The target was a DUF4411 family protein from Pseudomonadota, possibly a single domain of it. Its site was a mostly helical surface with flanking loops, mixing nonpolar patches, polar side chains and exposed backbone.

Target sequence: MANQYIIDSNVFIQGKNFHYHFSFCEGFWDWVHEGFEKGVVYSIGKVRAELLAGKKGDEARSWAEGMPDGFFLEDVGDLDVMREYGHVMNWAAADTHYQKAALLRFAEATRADAFLLAYARAHGHIVVTQELSQPEKRKEVPIPDAATKIGKIKTVTIYDLLKKHARPTFVFKT

Starting minibinder: SKKEKYLEFFKKKLEEKLGEEFSEEDVEISIDIYEFIEEEVKQSKLGIDLEEFLNEVTEDFIEQLQ

Predicted starting complex, target first:
């Protein structure tokens, strides 16, 4: 009944750099932690690896290091996820819409995208992304468009998640 | 080489299932992608047979092409 979500790395990276910068929006990062404590919000090991690749002192890296065990779900050590990863990667190998370079960037071992989609197919979690659908785009593989083409994957935007699960508050600081 | 190994393995499976001969150019992106898959399986510590797993993945690939 209750939806469970897995958040892509770009939500955290763009959040740190722009949208939910720690200088004015610590509440976003606490809210994600609270969402985990309520059994609703997660991410995956590959996303953790991307965040930990940040420079020492990077606030999103420090935040990821401090998250409780179980927030970053096991992906590479889960056989059901690994089988779905094979399926997702086969889609990338067979696709004729996207440029080869775009498919290879999507498939790179340092990227969480393929495993995020694989996890969602294996376990039914909804993928949370900052990307909007752009079906005509061939130079990049947007997560929601890949999810649609692969099938059996639900996506929402981080904005949809915030509208549903965040309290509406914004206090002017002098 | 790893590339030569995957080219031979992948072409053999495709020719068996689709009845067509495939050149290196025809399968180049597939080889790169299958190298990524192999690395993930090896790093996973799942303890599964790599060749058996890759056979399973290749059958799925053929199904997606049809």

Every structure and binding effect described here was computed, not measured. Each candidate was compared with the parent, the best design up to that point. All mutations were in the 66-residue binder, so higher residue numbers always belong to the target.

## Candidate 1: positions 33 and 46

I33Y changed a helix 2 residue that lay against target M89, A92 and A93, and L46S a loop residue touching G77, L79 and M82. The pair was predicted to be very harmful. The binder shifted, Y33 hydrogen bonded to the M82 and G86 backbone, and S46 made no lasting contact. The new bonds probably could not offset the lost nonpolar packing.

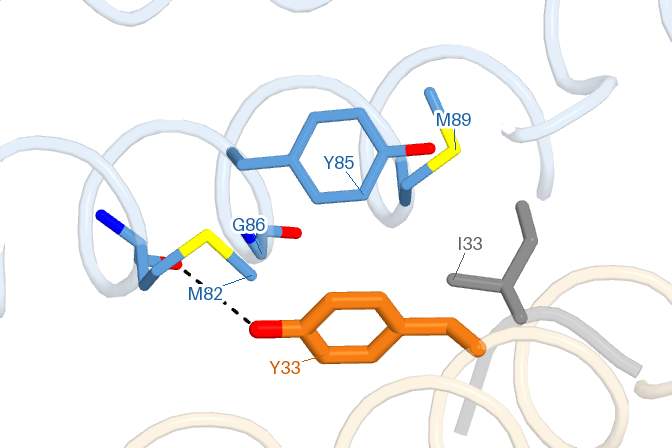
I33Y near target M82, Y85, G86 and M89, with the old side chain gray, the new one orange and target residues blue. Here and below, any dashes link polar atoms that lie close in one sampled model; some don't hold up in repeat predictions, and the text doesn't count them.

## Candidate 2: positions 37 and 61

I37V shortened a helix 2 side chain resting on target Y85 and M89. F61Y added a hydroxyl to a helix 3 ring touching N90, A93 and A94. Predicted to be harmless but no improvement, they were not kept. V37 retained its partners and Y61 met H87, N90, W91 and A94, suggesting that both conservative replacements did similar work.

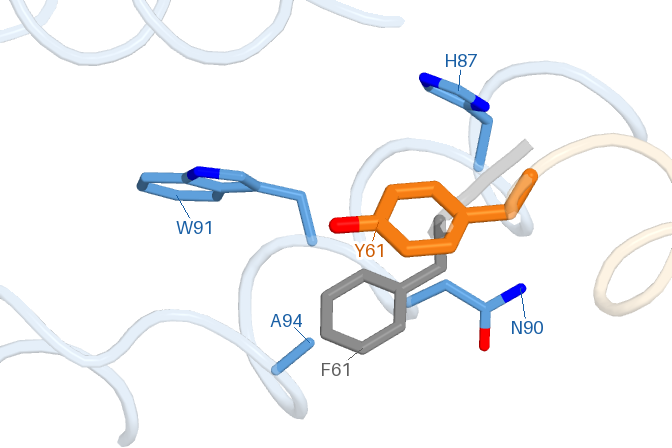
F61Y beside target H87, N90, W91 and A94.

## Candidate 3: positions 30, 37, 48 and 60

S30G and I37M altered helix 2, where serine grazed target A93 and isoleucine met Y85 and M89. I48T changed a loop contact with L79, and D60N a helix 3 residue hydrogen bonded to H87 and N90. The candidate underperformed severely in silico. It could not be placed reliably on the target, so no single mutation could be blamed.

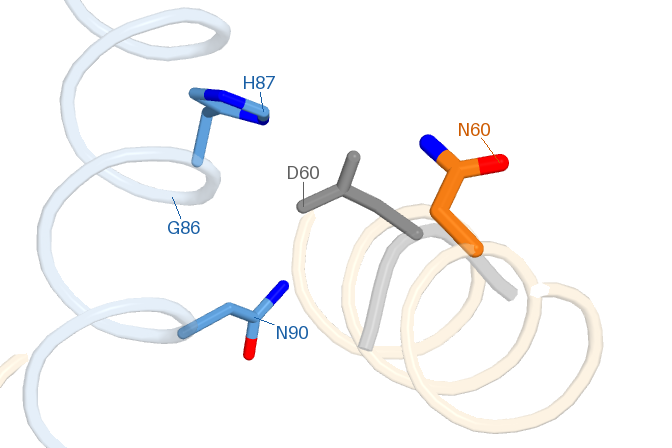
D60N laid onto the parent's pose, near target G86, H87 and N90.

## Candidate 4: positions 25 and 30

E25D and S30I both lay in helix 2, where E25 had no stable partner and S30 only brushed target A93. Together they were predicted to be helpful, and this candidate became the parent. D25 just reached K100, and I30 still only brushed A93. Such faint contacts did not explain the gain.

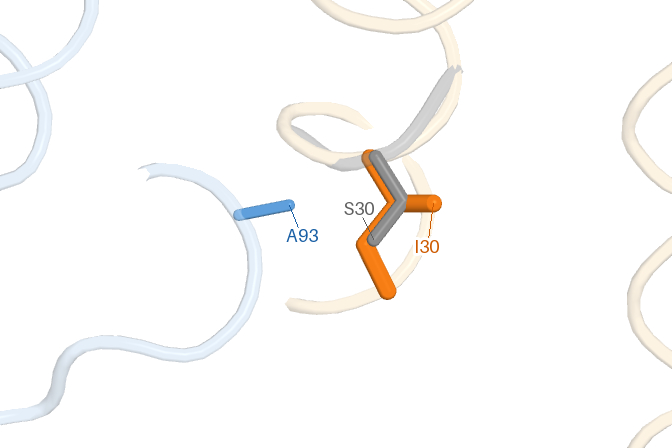
S30I next to target A93.

## Candidate 5: positions 34 and 60

Y34F removed a helix 2 hydroxyl bonded to target N90, while D60Q replaced the aspartate bonded to H87 and N90. This combination fell far below the parent in silico. F34 only skimmed N90 and A93, and Q60 leaned on H87 without hydrogen bonding. Losing these polar links together was the likely cost.

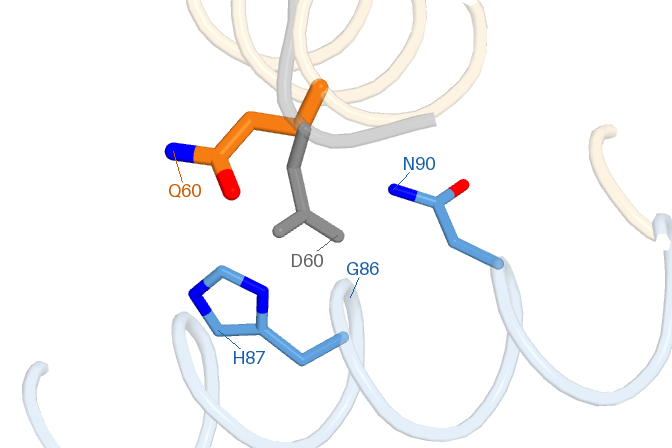
D60Q with target G86, H87 and N90.

## Candidate 6: positions 36, 40, 44 and 60

In helix 2, F36M replaced a ring touching target M89, A107 and E108, and E40V a glutamate that paired with target K46 and lay on M82, Y85 and F115. S44T changed a loop residue grazing V76 and M82, and D60N again altered the partner of H87 and N90. The set was predicted to be harmful. T44 bonded to the V76 backbone, but M36 left M89, the salt bridge vanished and N60 lost its hydrogen bonds, which plausibly outweighed that gain.

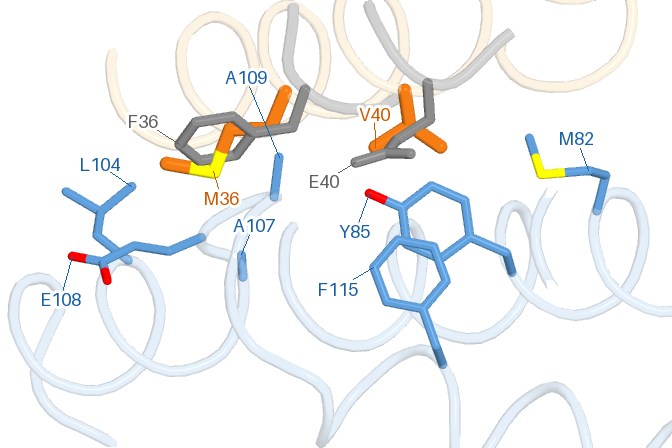
E40V and F36M among target M82, Y85, A107, E108, A109 and F115.

## Candidate 7: positions 36 and 60

F36N made the residue facing target M89, A107 and E108 small and polar, and D60H put a ring in place of the aspartate at H87 and N90. The result underperformed in silico. N36 bonded to the A107 backbone, but H60 merely rested on H87, and binder Q64 lost its bonds to the H87 and W91 backbone. The damage may thus have spread along helix 3.

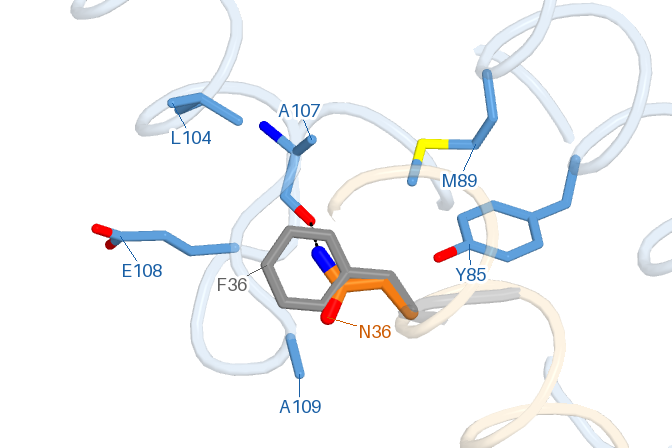
F36N near target M89, A107 and E108.

## Candidate 8: positions 41 and 56

V41F enlarged a helix 2 contact with target M82, and E56W replaced a helix 3 glutamate salt-bridged to R83. Predicted binding was essentially unchanged, and the parent stayed. F41 still touched M82, while W56 lay against R83. Tryptophan can stack on arginine, which may have compensated for the lost charge pair.

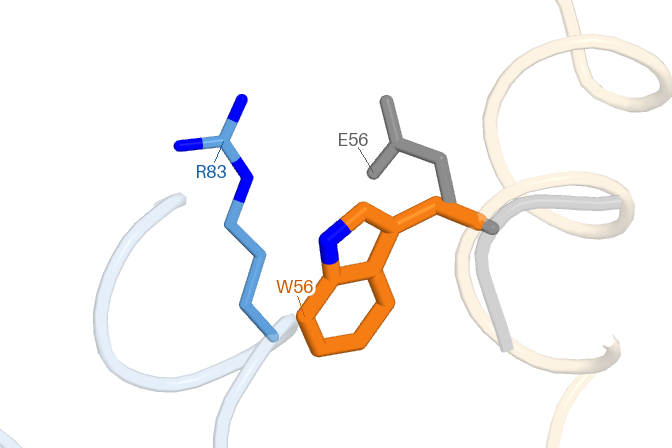
E56W beside target R83.

## Candidate 9: positions 40, 53, 57 and 65

E40Y changed the partner of target K46, M82, Y85 and F115. In helix 3, F53W enlarged a ring on M82 and R83, V57S made a contact with G86 polar, and L65Y altered one with A94. These mutations were predicted to be highly harmful. No dependable binding arrangement emerged, so crowding by the larger rings remained only a guess.

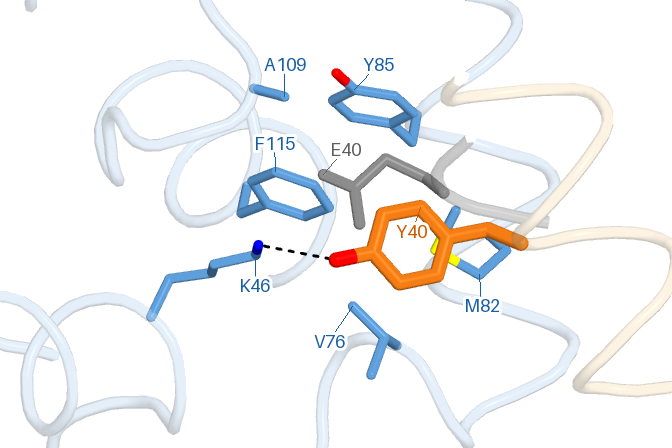
E40Y with target K46, M82, Y85 and F115.

## Candidate 10: positions 53 and 61

F53Q and F61V removed rings from helix 3, the first touching target M82 and R83, the second N90, A93 and A94. In silico, the candidate underperformed by a wide margin. Its position on the target was uncertain, perhaps because helix 3 needed broad nonpolar side chains to seat itself.

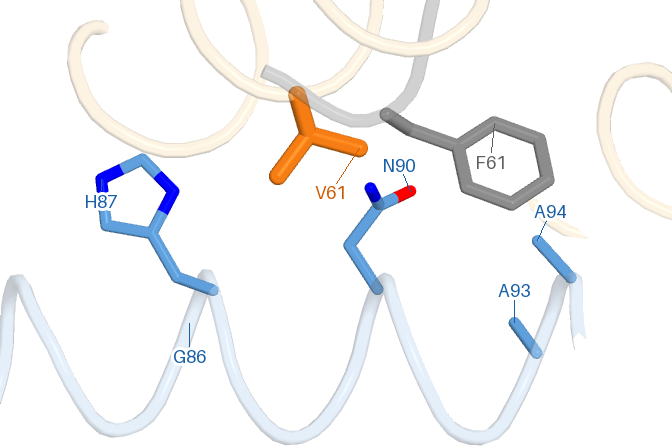
F61V near target N90, A93 and A94.

## Candidate 11: positions 26, 27, 33 and 36

All these mutations lay in helix 2. D26R reversed a charge paired with target K100, and V27L changed a residue with no regular partner. I33Q altered the contact with M89, A92 and A93, and F36V that with M89, A107 and E108. The candidate strongly outperformed the parent in silico and replaced it, carrying E25D and S30I along.

The binder settled into a new position. R26 hydrogen bonded to the A93 and D95 backbone, Q33 bonded to the G86 backbone and N90, and V36 lay on M82, Y85 and F115. L27 still had no partner. In helix 1, binder F10 now reached N90, and L14 reached A93 and A94. Glycine leaves its backbone accessible, which probably suited glutamine's amide, but credit belonged to the whole set.

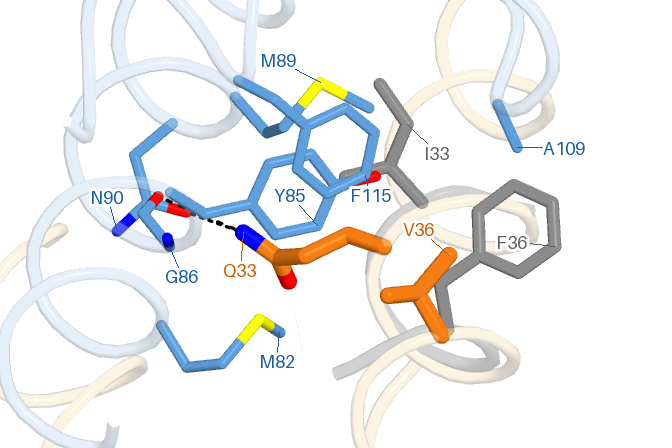
I33Q and F36V with target M82, Y85, G86, M89, N90 and F115.

## Candidate 12: positions 32 and 64

D32R changed a helix 2 residue loosely touching target Y85, M89 and A107 to A109. Q64E charged a helix 3 residue bonded to the H87 side chain and the H87 and W91 backbone. A very harmful effect was predicted. R32 rested on A107, but E64 scarcely reached H87. Unlike glutamine, charged glutamate cannot donate hydrogen bonds, a likely cause of the loss.

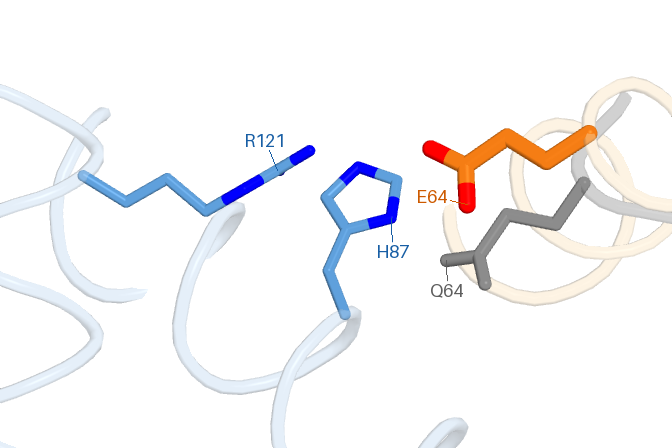
Q64E near target H87 and R121.

## Candidate 13: positions 18, 21, 36 and 45

L18Q in helix 1 and E21R in the following loop changed faint contacts around target T96. V36Y enlarged the residue on M82, Y85 and F115, and K45N altered a loop contact with G77. This candidate underperformed heavily in silico. Y36 bonded to target K46 but left M82, the other new residues found no partners, and binder F10 and L14 disengaged. The ring may have been too bulky for the parent's arrangement.

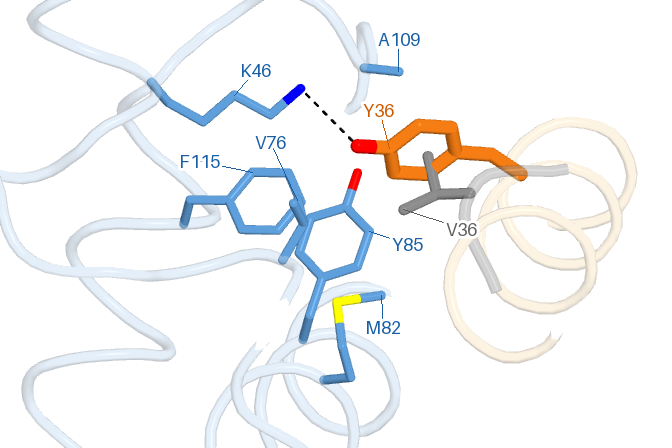
V36Y among target K46, Y85, A109 and F115.

## Candidate 14: positions 45 and 57

K45E reversed the charge beside target G77, and V57A trimmed the side chain covering G86. The prediction was again one of great harm. E45 lost its contact, and A57 kept a backbone bond to N90 but no longer covered G86. Helix 1 contacts also disappeared. Alanine was probably too short to fill the space above glycine, though either mutation could have been responsible.

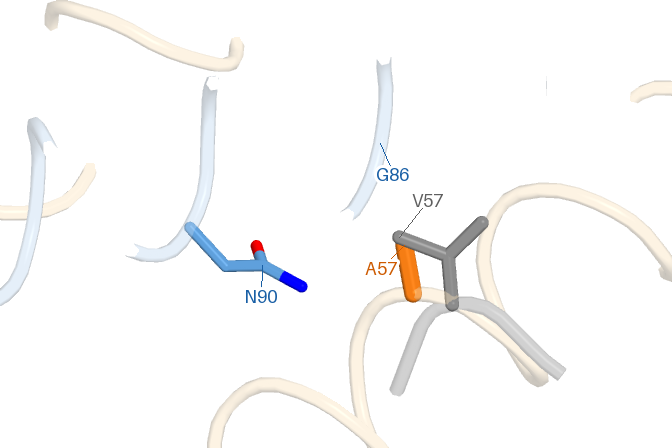
V57A with target G86 and N90.

## Candidate 15: positions 28 and 33

E28Y replaced a helix 2 residue lying on target L104, and Q33A removed the amide bonded to G86 and N90. Together they proved strongly harmful in silico. Y28 had no lasting partner, and A33 touched Y85 and M89 without hydrogen bonding. Nonpolar contact alone appeared to be a poor substitute for the amide.

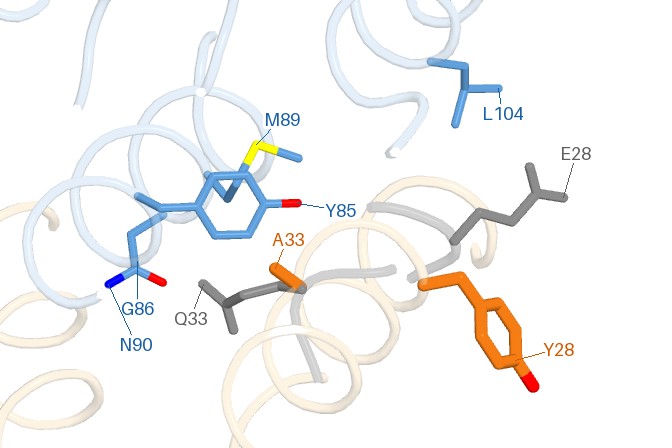
Q33A and E28Y near target Y85, G86, M89, N90 and L104.

## Candidate 16: positions 33 and 53

Q33I restored the original residue in place of the glutamine bonded to target G86 and N90. F53Y added a hydroxyl to the ring on L79, M82 and R83. The candidate underperformed in silico. The binder moved, I33 returned to A92 and A93, and helix 1 contacts were lost. Y53 bonded to the M82 and G86 backbone but left L79 and R83. Q33 may therefore have helped hold the parent's arrangement, although F53Y clouded the comparison.

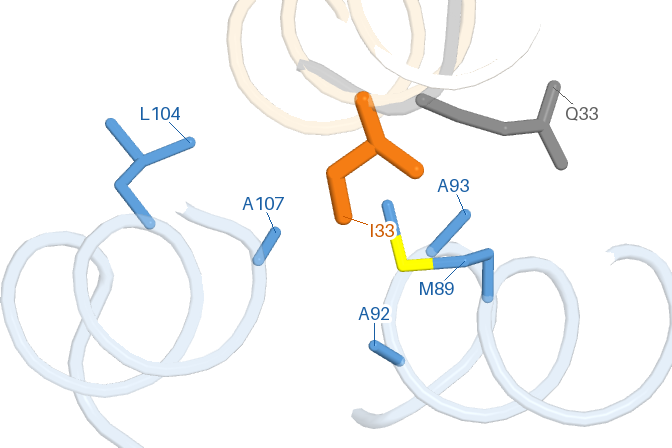
Q33I beside target M89, A92, A93 and A107.

## Candidate 17: positions 10 and 46

F10K replaced the helix 1 ring on target N90, and L46D the loop leucine on G77, L79 and M82. The pair was predicted to be severely harmful. K10 hydrogen bonded to N90, but D46 only grazed L79, and binder L14 and F53 lost contacts. Like serine earlier, aspartate probably suited this nonpolar patch poorly.

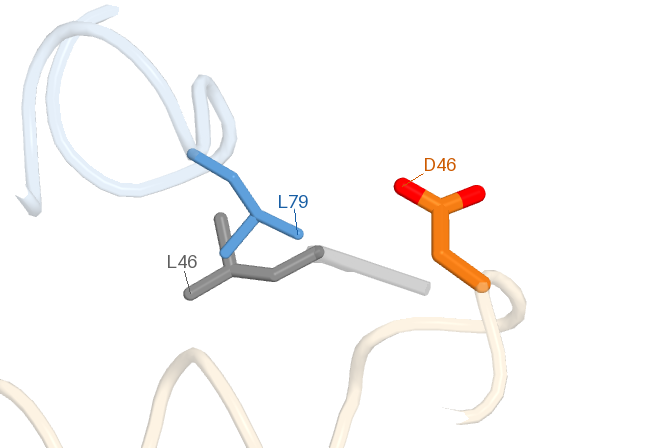
L46D next to target L79.

## What the target favored

The best design was candidate 11, which carried E25D, D26R, V27L, S30I, I33Q and F36V and far outperformed the start in silico, with a confidently predicted interface.

Final sequence: SKKEKYLEFFKKKLEEKLGEEFSEDRLEIIIDQYEVIEEEVKQSKLGIDLEEFLNEVTEDFIEQLQ

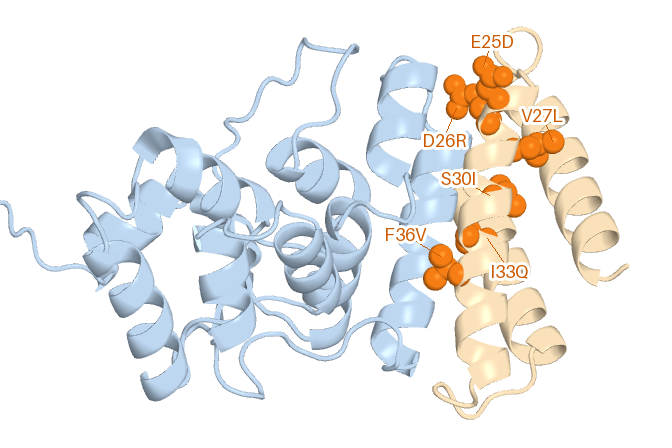
The final complex, with the target pale blue, the binder pale orange and side chains differing from the start as orange spheres.

Because mutations always came in groups, preferences at single positions remained inferences. The predictions favored nonpolar cover for target L79, M82 and G86, supplied by leucine at binder position 46, phenylalanine at 53 and valine at 57. They also favored a compact nonpolar residue at 36 against Y85 and F115, and an aromatic ring at 61. Binder I29, never mutated, covered the patch from M89 to A107.

Around target G86, H87 and N90, the predictions favored precise hydrogen bonding, with glutamine at 33 and 64 and aspartate at 60. The best arrangement also had arginine at 26 reaching the target backbone, lysine at 45 beside G77, and helix 1 engaged through F10 and L14. Positions 37, 41 and 56 tolerated some change in the earlier arrangement.

The changes to avoid, according to the predictions, were replacing D60 or Q33, charging position 64, making position 46 polar, shrinking V57, and removing the rings at 53 and 61. A new hydrogen bond seldom appeared to repay the loss of established packing.